Antibody variants against a DUF86 domain-containing protein

The target, a DUF86 domain-containing protein from Burkholderiales: MYHRSLYDIVMETGASIGQLIQALQSEDELFASTLTLRAIEAQLLIMAHTLGNVTPALHQRLIEVDWNGWTVLHDKLRHGVEPRRSEIWYAVSALVPQTMALLQDLRRKQPVWFELGY

The starting antibody Fv: VH: EVQLVESGGGLVKPGGSLRLSCAASGFTFSDYYMHWVRQTPEKRLEWVATINQDGSSTYFPDSVKGRFTISRDNAKNSLYLQMNSLRAEDTAVYYCARDIDFGGDLLPGGMDVWGQGTTVTVSS VL: DIVMTQTPLSLSVTPGQPASISCKSSQRLLEFVDKLFRNWYLQKPGQSPQLLIYYALYHASGVPDRFSGSGSGTDFTLKISRVEAEDVGVYYCMQKVQDLYTFGGGTKVEIK

Structure prediction before any mutation:
């Protein structure tokens, strides 16, 4: 997967999650809203799958990402495993924003890695 | 190589029936959602049917619902479209297509591999 | 059901120049997940359609990065940064909403 494509998909899915959560007053409100929860789960599934397609070179530069957290989340979402509320809440409140910040920092430090064709 | 080969097209009168087949090879057929998509003489693409991996769920647009049935035989790597009460507007090239998503890694999201198509003509 | 309006109906492009194709849904998207289910297809002369872009942003196997998807709300766009001779054909967008798939009317791309 192109590094630029991975970056763009992670930022787009992360931005969508941020917009969905910004409208919520509490964790309980998220898990009471079937439409909002479905939208977040779809975004998380795409984001987790995209991160699973990371190149070894890029993975090595992103050692601080909680890769195990993404693996656990992906497995639960893809198989419909219950309960998964704590994994989803951890993802939207911490895992997603931390992963986005680490990617943004890497692009700022190594912009050529995220140019088209790289 | 992934291949999808449609067959069973032909000329049929309005009100008639026709059964299309699609033979799949080069991939694990039972892991995939499958679709039928048709291309009209005006070159418009129209989705006509979807079936999940084990055939337990099927989906149709209103234009063909109740007239068309989709089925699969995973032991034979084959997909079928039964078309009944055919109308002139059903005239098209019919494509068999594999879904983008397999095994639940992502969500069913549309067609990635298409067959060559089989032509259905509904005319008096 | 949704109507997908695709513009322009045709393009004549000098090789090496950019091209842009847009699709609009007749229905405001109700969920953020609907924005993900946007695909682009190319049908070359005499061939079956082939997938270019899926899940809005993913490249299908073998598709070069000069093709890119973008969009928001009811509108989405395929961009070709530099059109080449092999890019000739009819481009179709697709939107999935709640298990229903709808294609755009097509855009014919030619080299001038």
């Amino acid at each position: 997967m192109y590094h630029r494509s991975l970056y763009d998909i992670v930022m787009e899915t992360g931005a969508s999650i941020g917009q969905l959560i910004q409208a919520l007053q509490s964790e309980d409100e998220l898990f009471a809203s079937t439409l909002t929860l479905r939208a977040i789960e779809a975004q998380l599934l795409i984001m987790a799958h995209t991160l699973g397609n990371v190149t070894p070179a890029l993975h090595q530069r992103l050692i601080e990402v909680d890769w195990n957290g993404w693996t656990v989340l992906h497995d639960k979402l893809r198989h419909g495993v219950e309960p998964r509320r704590s994994e989803i809440w951890y993802a939207v409140s911490a895992l997603v924003p931390q992963t986005m910040a680490l990617l943004q920092d890497l692009r700022r430090k190594q912009p050529v890695w995220f140019e088209l064709g790289y | 190589e992934v291949q999808l080969v449609e067959s069973g097209g032909g000329l049929v009168k309005p009100g008639g029936s026709l059964r299309l087949s699609c033979a799949a090879s080069g991939f694990t057929f039972s892991d995939y959602y499958m679709h039928w998509v048709r291309q009209t003489p005006e070159k418009r693409l129209e989705w006509v049917a979807t079936i999940n991996q084990d055939g337990s769920s099927t989906y149709f647009p209103d234009s063909v619902k109740g007239r068309f049935t989709i089925s699969r035989d995973n032991a034979k790597n084959s997909l079928y479209l039964q078309m009944n009460s055919l109308r002139a507007e059903d005239t098209a090239v019919y494509y068999c297509a594999r879904d983008i998503d397999f095994g639940g890694d992502l969500l069913p999201g549309g067609m990635d591999v298409w067959g060559q198509g089989t032509t259905v003509t509904v005319s008096s | 059901d949704i109507v997908m309006t695709q513009t322009p109906l045709s393009l004549s492009v000098t090789p090496g120049q950019p091209a842009s194709i847009s699709c609009k849904s007749s229905q405001r998207l109700l969920e953020f997940v609907d924005k993900l289910f946007r695909n682009w297809y190319l049908q070359k002369p005499g061939q079956s359609p082939q997938l270019l872009i899926y899940y809005a942003l993913y490249h299908a196997s073998g598709v070069p990065d000069r093709f890119s998807g973008s969009g928001s709300g009811t509108d989405f766009t395929l961009k070709i940064s530099r059109v080449e001779a092999e890019d000739v054909g009819v481009y179709y967008c697709m939107q999935k909403v709640q298990d229903l798939y709808t294609f755009g009317g097509g855009t014919k791309v030619e080299i001038k």

The site is mostly helical, with nonpolar I9, A42, L45 and I46 among polar and charged residues such as E12, H49, T50, H74 and R78. Target residues have no prefix, while H: and L: mark the antibody's heavy and light chains, each numbered sequentially. All structures and outcomes here are computed predictions, not laboratory measurements. Each mutant is built on and compared with the running best, initially the starting design.

What does H:D105E + L:Y58L do? Predicted affinity is lower. In CDR-H3, H:D105 forms a salt bridge with R78 and a backbone hydrogen bond with H74. In CDR-L2, L:Y58 rests against M1, I9 and H49 and hydrogen-bonds to T50 and the I46 backbone. The mutant cannot be placed reliably, but glutamate's extra length or the loss of tyrosine's ring and hydroxyl could be responsible.

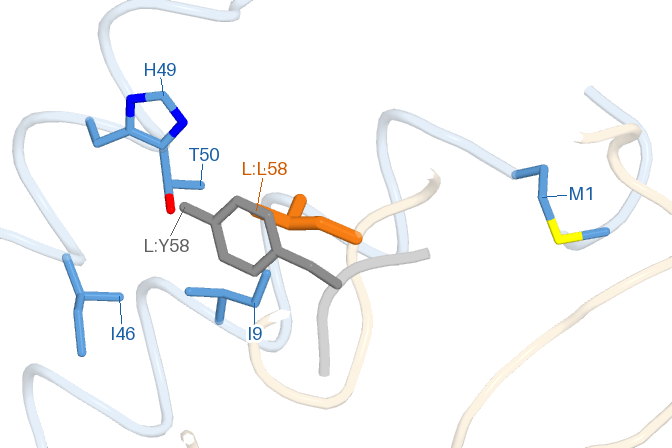
L:Y58L near M1, I9, I46, H49 and T50, with the old side chain gray, the new one orange and target residues blue. Each close-up shows one of several predicted models, with close polar atoms joined by dashes; a bond that most other predictions lack is treated as absent in the text.

How does L:F32P + L:V33I fare in CDR-L1? The calculation favors it, and it becomes the running best. Proline keeps phenylalanine's contact with L20 but gives up Q19, while isoleucine reaches A39 as well as A42. Elsewhere, H:L106 loses contact with I46. Isoleucine's extra carbon may fill space beside the small alanines, though neither mutation is tested alone.

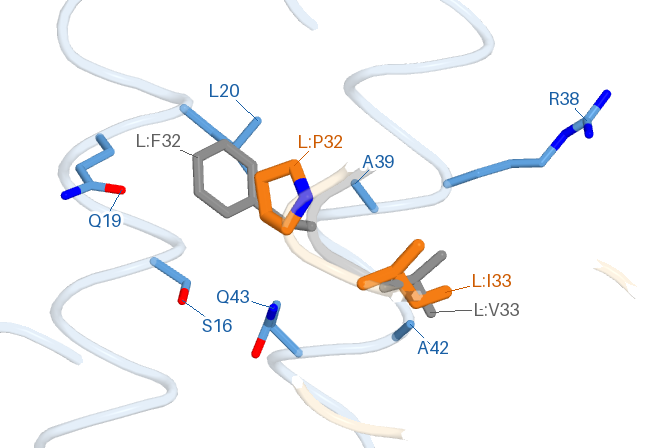
L:F32P + L:V33I near Q19, L20, A39 and A42.

What follows from H:D105G + L:Y58F? By the model, this mutant is far less likely to bind, and its position on the target is uncertain. Glycine removes the carboxylate that pairs with R78, and phenylalanine lacks the hydroxyl that bonds to T50. Either polar loss could matter, even with the aromatic ring retained.

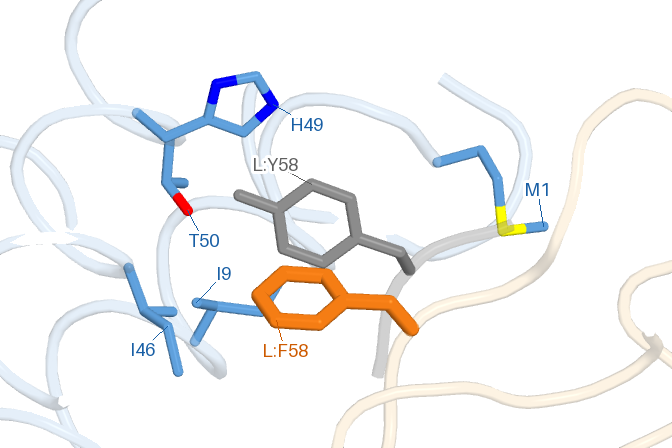
L:Y58F among M1, I9, I46, H49 and T50.

Where does H:G104A + L:L57I stand? Its predicted affinity is much lower. H:G104 only grazes R78, while L:L57 lies against I9 and E12. With no dependable structure for the mutant, the cause is conjecture: alanine may restrict a turn that needs glycine, or isoleucine's branch near the backbone may fit poorly.

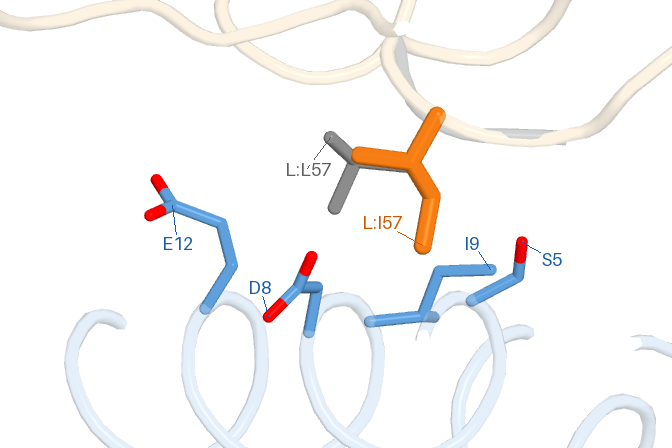
L:L57I laid onto the earlier design's pose, beside S5, D8, I9 and E12.

What happens with L:P32M + L:H59Y? Predicted affinity is much higher, and both mutations join the running best. Methionine touches Q19 where proline touched L20. L:H59 had a hydrogen bond to S5, whereas tyrosine makes no lasting target contact. In CDR-H3, H:G103 gains a backbone hydrogen bond to R78, and H:D105 gains contact with L45 and a hydrogen bond to H49. Meanwhile, L:I33 loses A42, and framework residue L:D65 loses Y2 and G117. The gain may reflect a shift that seats CDR-H3 more closely, but neither mutation can be credited alone.

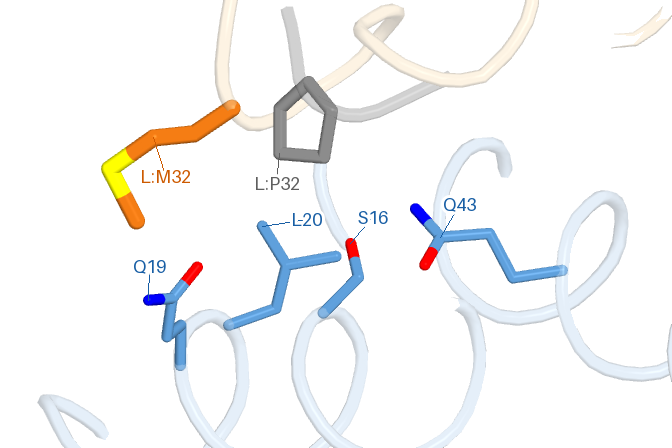
L:P32M beside S16, Q19, L20 and Q43.

How does the calculation treat H:D105G + L:Q98N? It strongly disfavors the pair. H:D105 engages L45, H49, H74 and R78, and L:Q98 in CDR-L3 touches L35, but neither replacement holds a stable contact. The bond from H:G103 to R78 also disappears, as do the contacts of L:K35 with E12 and S16, although H:L106 settles against L45. Shortening these side chains seems to loosen the interface beyond the mutated positions.

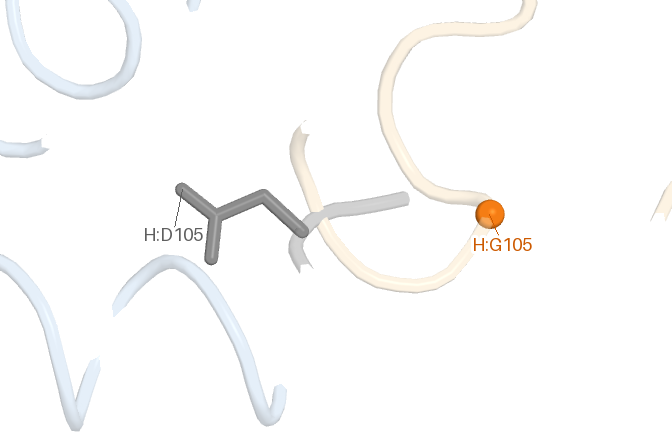
H:D105G with the old binder laid onto the new pose, and no target residue near enough to draw.

What is the effect of L:F37W + L:L57P? Binding is much less likely, by the model, which finds no reliable arrangement for the complex. In the running best, L:F37 covers A42 and L:L57 meets D8, I9 and E12. Tryptophan may be too bulky for its space, and proline may distort the CDR-L2 backbone.

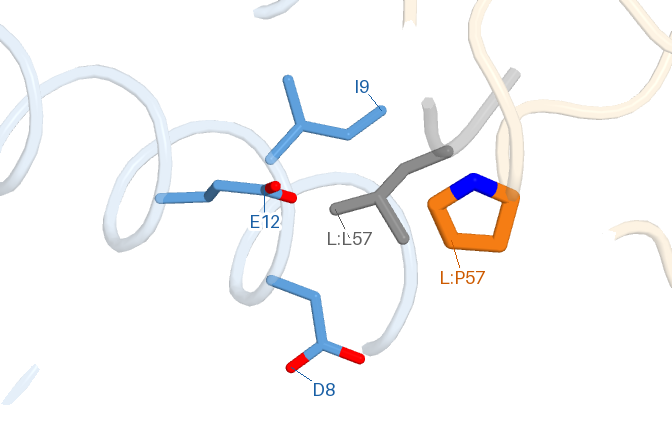
L:L57P next to D8, I9 and E12.

How does H:Y33W + L:L57Y compare? It has far lower predicted affinity. Neither residue at H:33, in CDR-H1, touches the target consistently, and tyrosine at L:57 meets D8, I9 and E12 just as leucine does. The contacts do not explain this result.

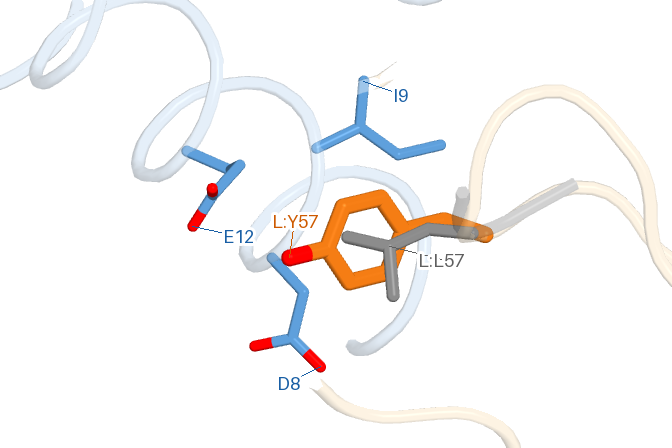
L:L57Y next to D8, I9 and E12.

What does H:D105G + L:Y58F do now that the running best carries L:M32 and L:Y59? It is again strongly disfavored, with no trustworthy placement. Here H:D105 hydrogen-bonds to H49 and H74 besides pairing with R78, and L:Y58 still bonds to T50. The intervening light-chain mutations apparently cannot make up for removing the carboxylate and hydroxyl together.

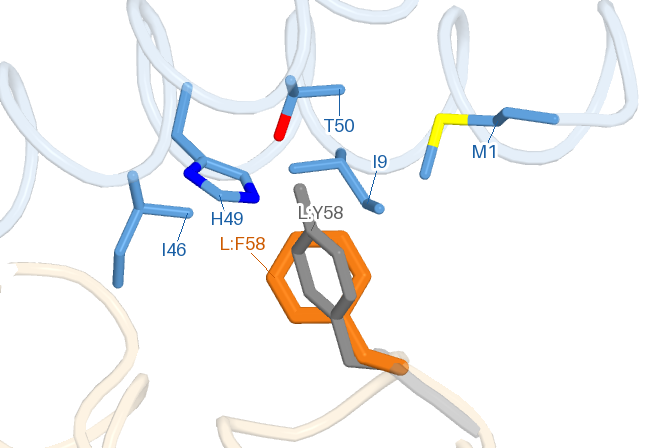
L:Y58F laid onto the earlier design's pose, among M1, I9, I46, H49 and T50.

What comes of H:G103L + H:G104Y? The model makes this mutant far less likely to bind and leaves its contacts unresolved. H:G103 bonds to R78 through its backbone, and H:G104 brushes the same arginine. Glycine allows tight turns and close approach, so large side chains may reshape the loop or crowd R78.

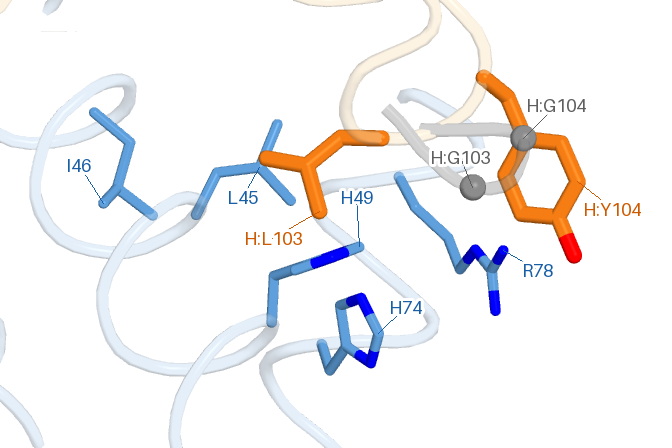
H:G103L + H:G104Y laid onto the earlier design's pose, near L45, I46, H49, H74 and R78.

How does H:D105G + L:K35F turn out? Predicted affinity falls sharply, and no clear binding geometry emerges. L:K35 in CDR-L1 forms a salt bridge with E12, touches S16 and hydrogen-bonds to Q19. Phenylalanine can supply neither polar interaction, and glycine at H:105 cannot form the salt bridge with R78. Losing a charge pair on each chain is a plausible cause.

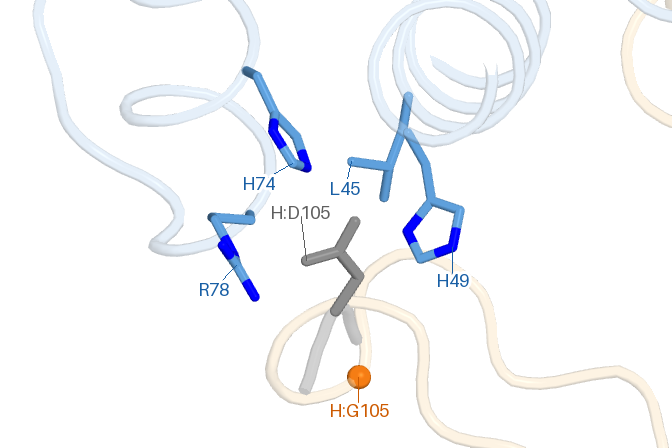
H:D105G laid onto the earlier design's pose, near L45, H49, H74 and R78.

What about H:L107Y + L:Y55W? The calculation disfavors it by a wide margin. H:L107 sits on the nonpolar patch of A42, L45 and I46, and L:Y55 also leans on I46. The mutant's placement is uncertain, but the larger rings may overfill the space along this helix.

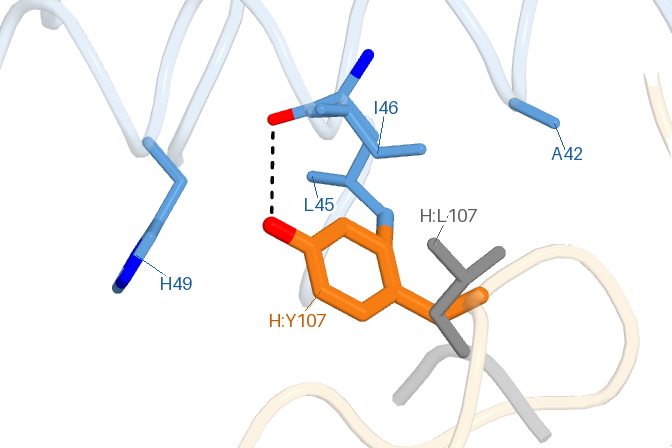
H:L107Y beside A42, L45, I46 and H49.

Where does L:K35Y + L:L36K land? It is much less likely to bind, according to the model, which settles on no convincing complex. Tyrosine removes the positive charge facing E12, while lysine puts one where L:L36 nestles against T13, Q43 and I46. Moving the charge by one position may both break a salt bridge and bury an unpaired lysine.

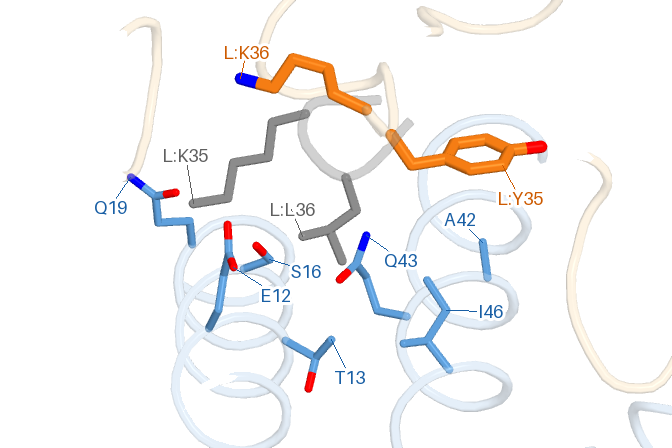
L:K35Y + L:L36K near E12, T13, S16, Q19, Q43 and I46.

What results from H:L106I + L:L36Y? Predicted affinity is far lower, and the new contacts cannot be assigned reliably. H:L106 only skims L45, whereas L:L36 fits against T13, Q43 and I46. Crowding by tyrosine is one possible cause, though isoleucine could also alter the shape of CDR-H3.

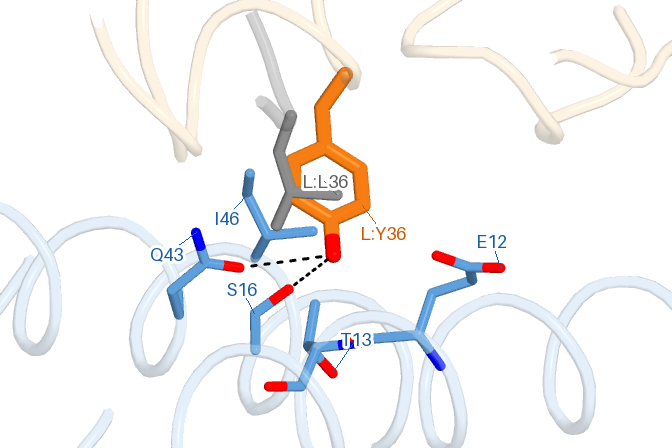
L:L36Y near E12, T13, S16, Q43 and I46.

The overall best design carries L:F32M + L:V33I + L:H59Y relative to the start, with much higher predicted affinity and a confidently modelled interface. Its sequence is: VH: EVQLVESGGGLVKPGGSLRLSCAASGFTFSDYYMHWVRQTPEKRLEWVATINQDGSSTYFPDSVKGRFTISRDNAKNSLYLQMNSLRAEDTAVYYCARDIDFGGDLLPGGMDVWGQGTTVTVSS VL: DIVMTQTPLSLSVTPGQPASISCKSSQRLLEMIDKLFRNWYLQKPGQSPQLLIYYALYYASGVPDRFSGSGSGTDFTLKISRVEAEDVGVYYCMQKVQDLYTFGGGTKVEIK

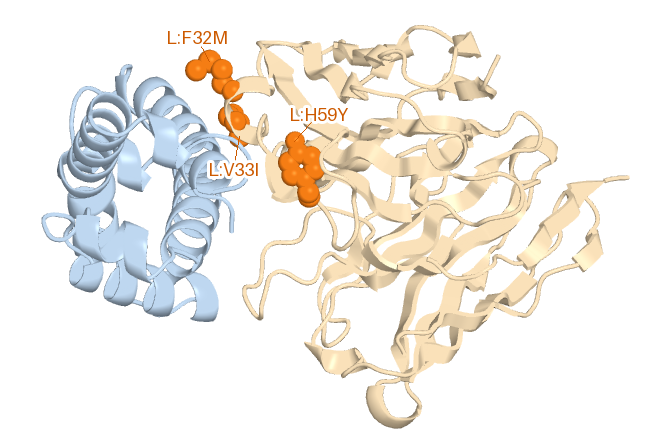
The whole final complex, with the target pale blue, the binder pale orange and side chains that differ from the start as orange spheres.

Against this target, the predictions favor a nonpolar center ringed by matched polar groups. H:F102, H:L107, L:L36, L:F37 and L:Y55 together cover A42, L45 and I46 with leucines and aromatic rings. Around them, aspartate at H:105 serves R78, H49 and H74, lysine at L:35 pairs with E12, tyrosine at L:58 bonds to T50, and leucine at L:57 lies against I9. L:D99 also pairs with R38, though no mutant tests it.

The calculations further favor methionine at L:32, isoleucine at L:33 and tyrosine at L:59 in combination, with glycines kept at H:103 and H:104. They disfavor mutants that remove the charge pairs, enlarge or charge the central side chains, or replace L:L57 or L:Y58. Because every mutant changes a pair of residues, these preferences are firmer for the pairs than for any single position.